# A minibinder at the loops of TcmJ

A phenylalanine, set among proline-rich loops, marks this site on TcmJ, a tetracenomycin polyketide synthase protein from Streptomyces glaucescens. Every structure and every effect on binding described here is computed, not measured.

Target sequence: MTTAQHEGEQTVAAAAKIAMSSVAPSHRQGGSTRALLTPSSVGATSGFLGHIELAPGESVTEHYHPFSDKYLYLIEGSLVVRVNGEEVRLERDEALFVTRGQRHRIENRGNVPARVVFQISPLAPRPELGHVDTEPVPNPAAAPPKVGG

Starting 82-residue binder: MRFFYYFTEEEEEEFERIFDEFYEKKGYDVEEALYEENGRIRFSEEVIEKFKKYQGDDEYSNDEIEYMFLLYYYLYKERKEQ

In silico complex, binder last:
């Protein structure tokens, strides 16, 4: 089956740079998550890129992505990531691949802030189908990061 | 990836028609084609291969076809709940 690519005539900014300071964090799952390069911000079509900050003792609660793989790169601090319950330690300048369907919980058990860049691809067909929480989230009234346009 | 993401209404309808026809021709109930594995909805290699044979193409990987099955399942559930 061949599907013609949709070419809606939307205007995309020339160089597409997004500063963290221009994006409010989401605290919904814990920590501070920002979606930076996304369909809504830059017209991305293949995935989105974001950033997570976790203060000492903070966690991103367990969830999985039904449609998407997740690529993590740790730029500061250390993390323990539980993938389907199994602990994986992540140190500065290490990367972790979490494939679609794998439940993961991201934990800062250290004494310093942790900062990780993540990328998710392919995009879920709708933002609300992007992830499934598998434990109660700490801030259920908080909005998720803005991804979709 | 060769599928559109964030489908327009027209693209979604075309996508739905393709899968509606597949299920009708093969006589599957939509729920029968899936299984759950640790809370995740999955589609067997057998079902994926039947779709590939039905379409007569090999343009798409098994992962891409499973994505399509999962997307169709969510759209199917929406229609039933309306």
């Amino acid at each position: 089956m061949t599907t013609a690519q949709h070419e809606g005539e939307q205007t995309v900014a020339a160089a597409a740079k997004i500063a963290m300071s221009s994006v409010a964090p989401s605290h919904r799952q814990g920590g501070s998550t920002r979606a930076l390069l996304t369909p809504s911000s830059v017209g991305a079509t293949s995935g989105f890129l974001g950033h997570i900050e976790l203060a000492p003792g903070e966690s991103v609660t367990e969830h999985y992505h039904p449609f998407s793989d997740k690529y993590l790169y740790l730029i500061e601090g250390s993390l323990v990531v539980r993938v389907n319950g199994e602990e994986v330690r992540l140190e500065r300048d290490e990367a972790l691949f979490v494939t679609r369907g794998q439940r993961h919980r991201i934990e800062n058990r250290g004494n310093v802030p942790a900062r990780v860049v993540f990328q998710i691809s392919p995009l879920a067909p709708r933002p609300e189908l992007g992830h499934v929480d598998t434990e109660p989230v700490p801030n259920p009234a908080a909005a998720p990061p803005k991804v979709g346009g | 990836m060769r599928f559109f993401y964030y489908f327009t209404e027209e693209e979604e309808e075309e996508f739905e028609r393709i899968f509606d026809e597949f299920y009708e021709k093969k006589g599957y109930d939509v729920e029968e084609a899936l299984y759950e594995e640790n809370g995740r909805i999955r589609f067997s290699e057998e079902v994926i291969e039947k779709f590939k044979k039905y379409q007569g193409d090999d343009e798409y990987s098994n992962d891409e076809i499973e994505y399509m099955f999962l997307l169709y399942y969510y759209l199917y559930k929406e229609r039933k709940e309306q």

The binder's helix 3 initially surrounds that phenylalanine, target F67, with Y67, L70, L71 and Y74, while its E12 and E78 form salt bridges with target R126. Each variant mutates the template, meaning the best binder so far.

## Helix 3 around target F67

Is the Y67→M variant predicted to bind less or more avidly than the template? Less avidly. The binder's tyrosine rests against target F67 and P122 and hydrogen-bonds to the L123 backbone. Methionine has neither ring nor hydroxyl, which may be why no reliable complex emerges.

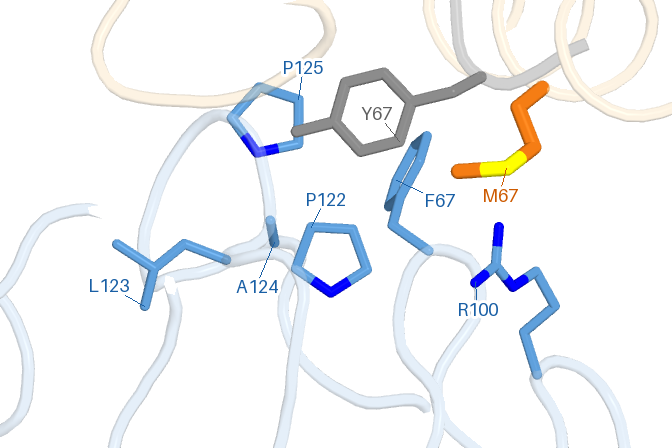
Y67→M near target F67, P122 and L123, with the old side chain gray, the new one orange and target residues blue. Here and below, any dashes link polar atoms that lie close in one sampled model; the description keeps to bonds found in a majority of the models.

What's the verdict on M1→Y with Y67→L? Unfavourable, with weaker predicted binding. Binder M1 has no lasting contact to lose, so suspicion falls on the missing ring at 67. However, the mutations are not tested separately, and the variant's placement is uncertain.

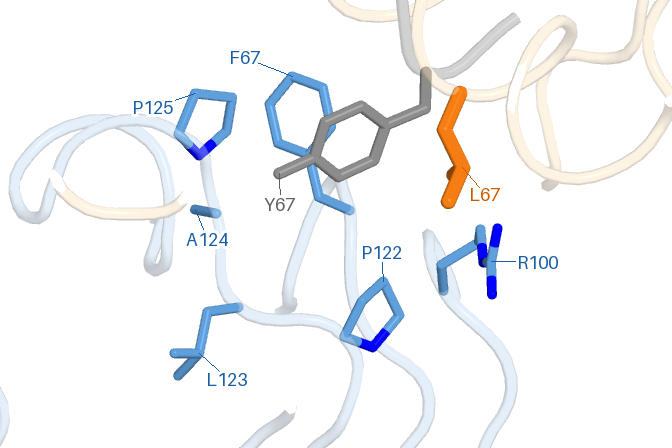
Y67→L beside target F67, P122 and L123.

Does L70→W give better predicted affinity than the template has? Yes, far better, and this variant becomes the template. Leucine touches target P66 and F67; tryptophan keeps both, reaches Y64 and hydrogen-bonds to the P66 backbone. Its broad ring and NH donor seem well matched to a loop offering both nonpolar surface and a backbone carbonyl.

The whole binder also shifts, which may contribute. Its E36 gains a salt bridge with target R103, and its G39 a backbone hydrogen bond to target N84.

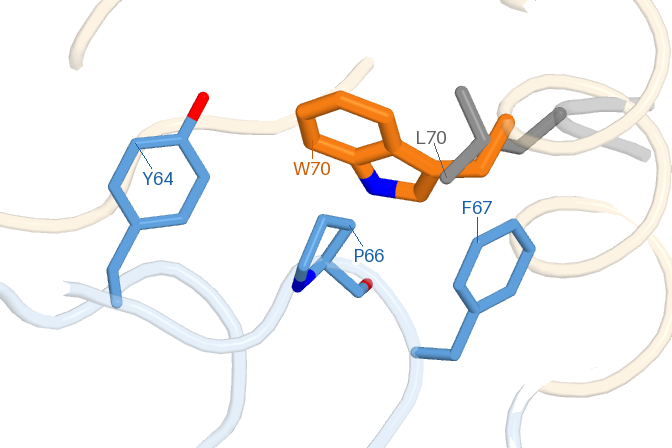
L70→W with target Y64, P66 and F67.

## Helix 1 and strand 2

Does E12→D leave predicted binding unchanged? Yes, essentially, and the template keeps E12. The shorter aspartate in helix 1 loses the salt bridge to target R126. That bridge may be worth little, or new contacts near the binder's N-terminus may compensate.

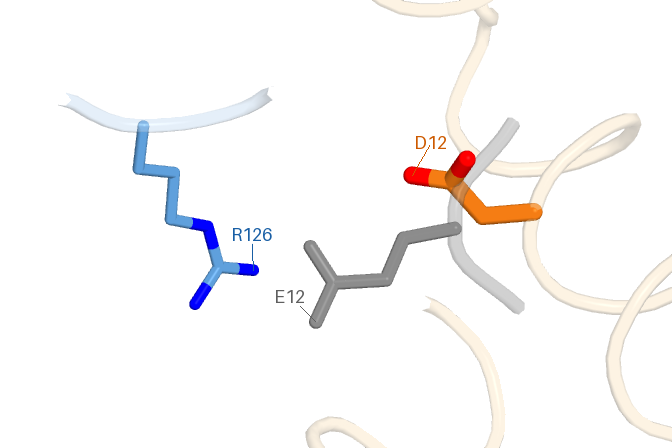
E12→D and target R126.

Compared with the template, does the I41→Y variant have improved binding? No, predicted binding declines sharply. In strand 2, the isoleucine lies against target Y64 and pairs backbone to backbone with target G101. The variant cannot be placed reliably, perhaps because tyrosine is too bulky for such a close approach.

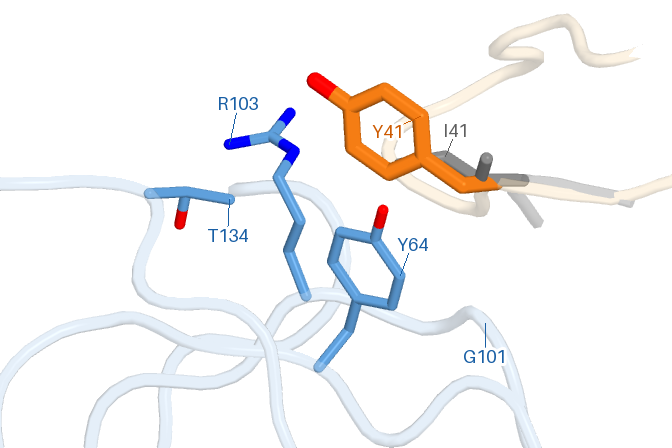
I41→Y among target Y64, G101 and R103.

Is complex formation favoured or disfavoured by R40→S with Y67→V? Strongly disfavoured in the prediction, with no dependable bound arrangement. Binder R40 normally touches target T99 and Q102 and hydrogen-bonds to the R100 backbone. Serine probably cannot reach as far, while valine removes the ring at 67 and suits helices poorly. Either or both could be responsible.

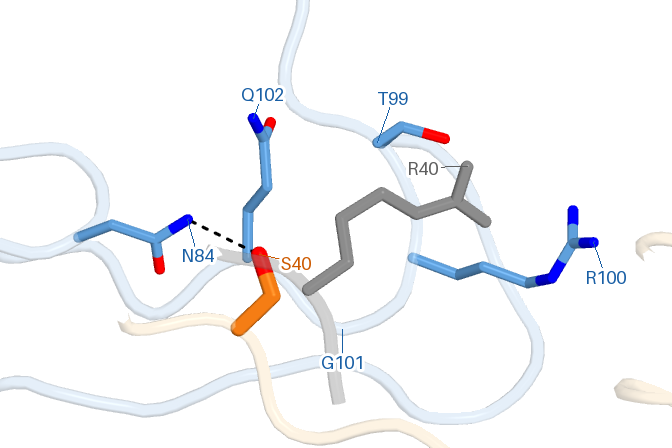
R40→S near target T99, R100 and Q102.

## Helix 3 and its surroundings

Is the variant with D57→T and L71→F expected to bind less or more avidly? More avidly, and both mutations enter the template. Binder L71 touches only target P125 at this stage, whereas phenylalanine spans F67, P125 and L129. Position 57 makes no steady contact in either form, so the wider ring is the likelier cause, though no variant isolates it.

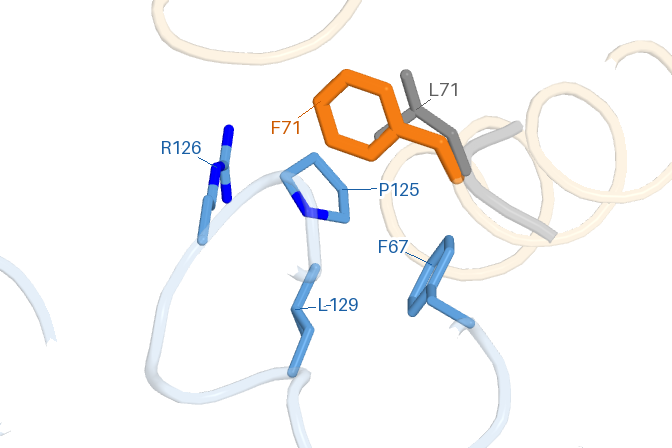
L71→F with target F67, P125 and L129.

What's the verdict on Y5→W? Neutral: modelled binding is about the same, and Y5 stays. This binder loop residue trades target L123 and P125 for T45, while its neighbours pick up other contacts. The loop apparently has several comparable ways to settle.

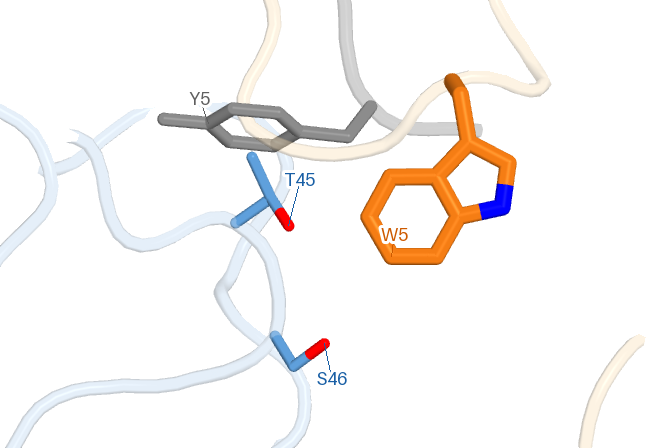
Y5→W near target T45 and S46, with the old binder overlaid on the new pose.

Does K53→E give better predicted affinity? No, about equal affinity, so it is not kept. Neither side chain at this helix 2 position engages the target, which probably explains why reversing the charge matters so little.

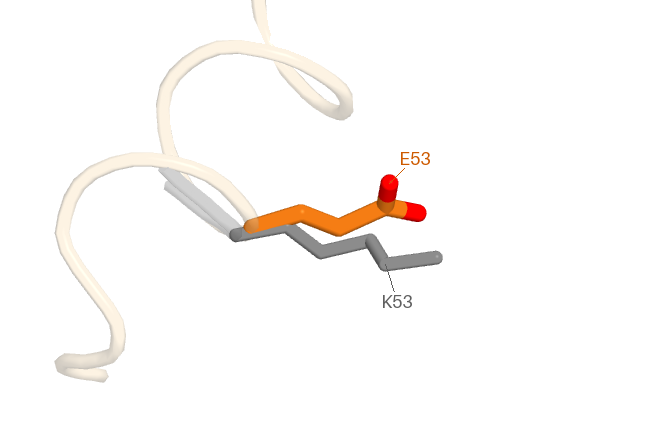
K53→E, with no target residue close enough to draw.

Does Y67→W leave computed binding unchanged? Yes, roughly, and the template retains tyrosine. Tryptophan gives up target P122 but preserves the contacts with F67 and P125 and the hydrogen bond to the L123 backbone. This suggests that the position suits an aromatic ring carrying a donor.

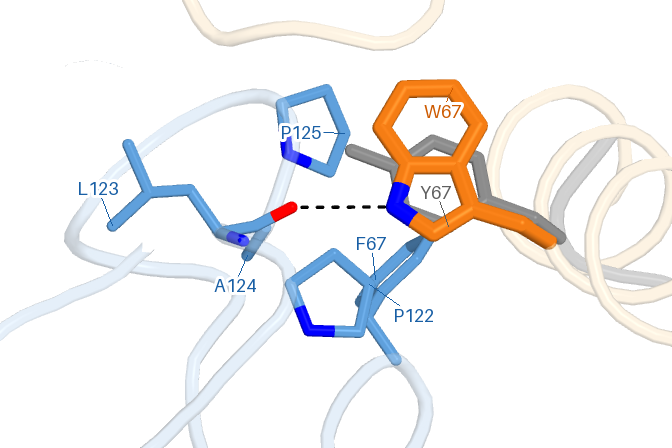
Y67→W beside target F67, L123 and P125.

Against the template, does the Y74→F variant show improved binding? Yes, predicted binding improves, and the mutation is carried forward. The ring still meets target P66, F67 and L129, and now V132 too. Tyrosine's hydroxyl has no evident target partner here, so removing it plausibly lets the ring settle into this nonpolar patch.

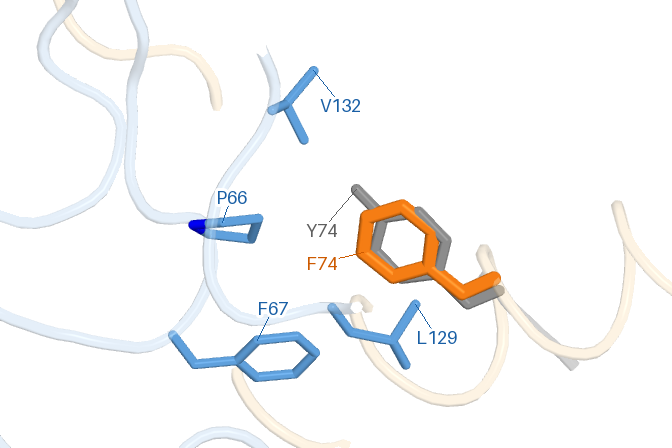
Y74→F among target P66, F67, L129 and V132.

## The binder's periphery

Is complex formation favoured or disfavoured by L34→V? Disfavoured in the prediction, so leucine stays. Neither residue at this binder loop position holds a steady contact with the target, and the contacts do not explain the decline.

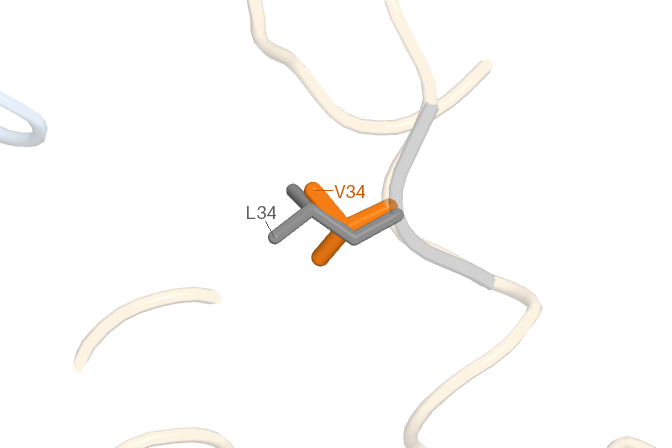
L34→V, with no target residue within drawing distance.

Is the R2→K variant predicted to bind less or more avidly? About equally avidly, leaving the template as it is. The swap preserves a positive charge, and neither side chain has a regular partner on the target.

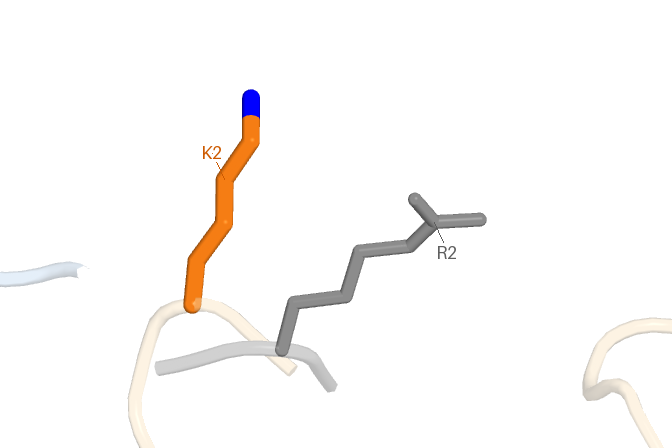
R2→K, with no target residue near enough to show.

What's the verdict on Y54→F? Neutral, with little change in expected binding, and Y54 remains. This is the same hydroxyl removal as at binder position 74, but here in helix 2 neither ring sits against the target, so there is presumably little to gain.

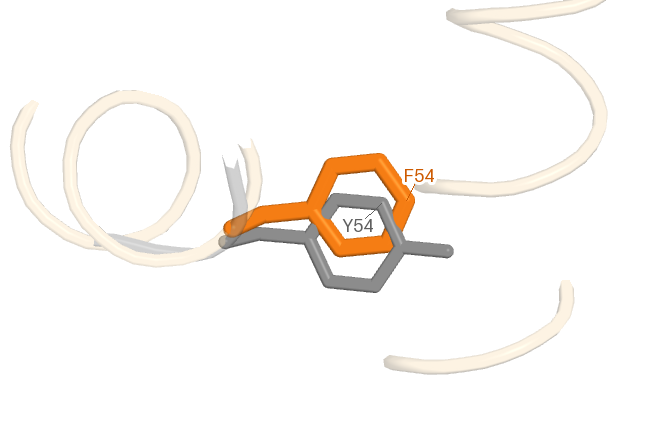
Y54→F, with no target residue close by.

## Beside target F67 and L123

Does Y67→D give better predicted affinity than the template has? No, far poorer. Aspartate still touches target F67 and gains a salt bridge with target R100, but loses P122, P125 and the L123 hydrogen bond. Binder W70 also loses its hydrogen bond to target P66, and binder F71 its contact with target F67. A new charge pair apparently cannot make up for the disturbed aromatic cluster.

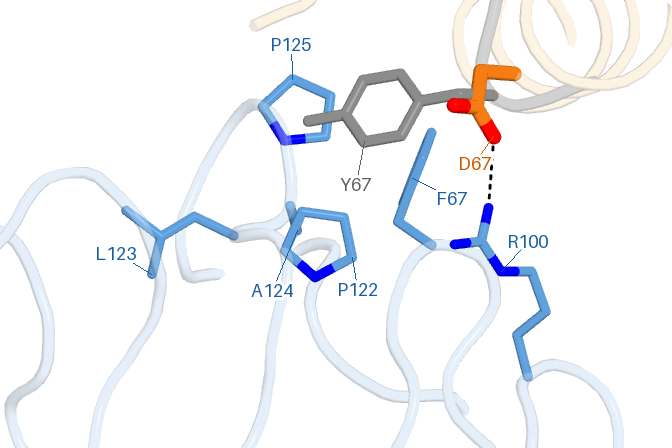
Y67→D near target F67, R100, P122, L123 and P125.

## The whole interface

The best design carries D57→T, L70→W, L71→F and Y74→F, and is predicted to bind far better than the start, with a confidently modelled interface.

Final sequence: MRFFYYFTEEEEEEFERIFDEFYEKKGYDVEEALYEENGRIRFSEEVIEKFKKYQGTDEYSNDEIEYMFWFYYFLYKERKEQ

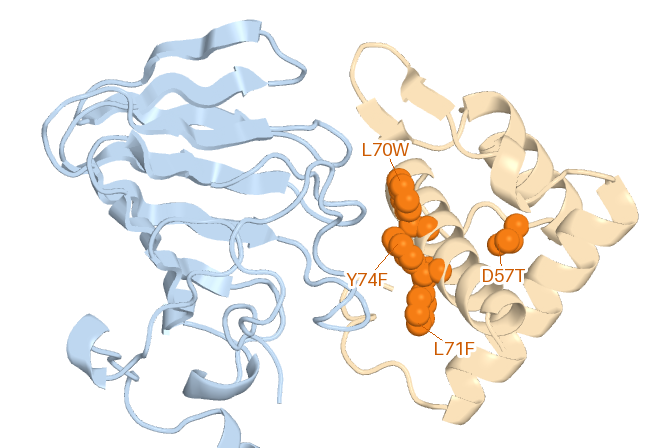
The final complex, with the target pale blue, the binder pale orange and side chains that differ from the start as orange spheres.

The predictions favour an aromatic face on helix 3 around target F67 and the nearby prolines. Where the target offers backbone partners, they favour rings with donors: tyrosine or tryptophan at binder position 67, and tryptophan at 70. Toward target L129, they favour phenylalanine at 74 and probably at 71. Binder E36, G39, R40 and I41 form a second patch, while E12 and E78 pair with target R126, although the E12 bridge appears dispensable.

The changes to avoid, according to the predictions, are aliphatic or acidic residues at binder position 67, a bulky tyrosine at 41, and valine at 34, even though that position makes no steady contact with the target.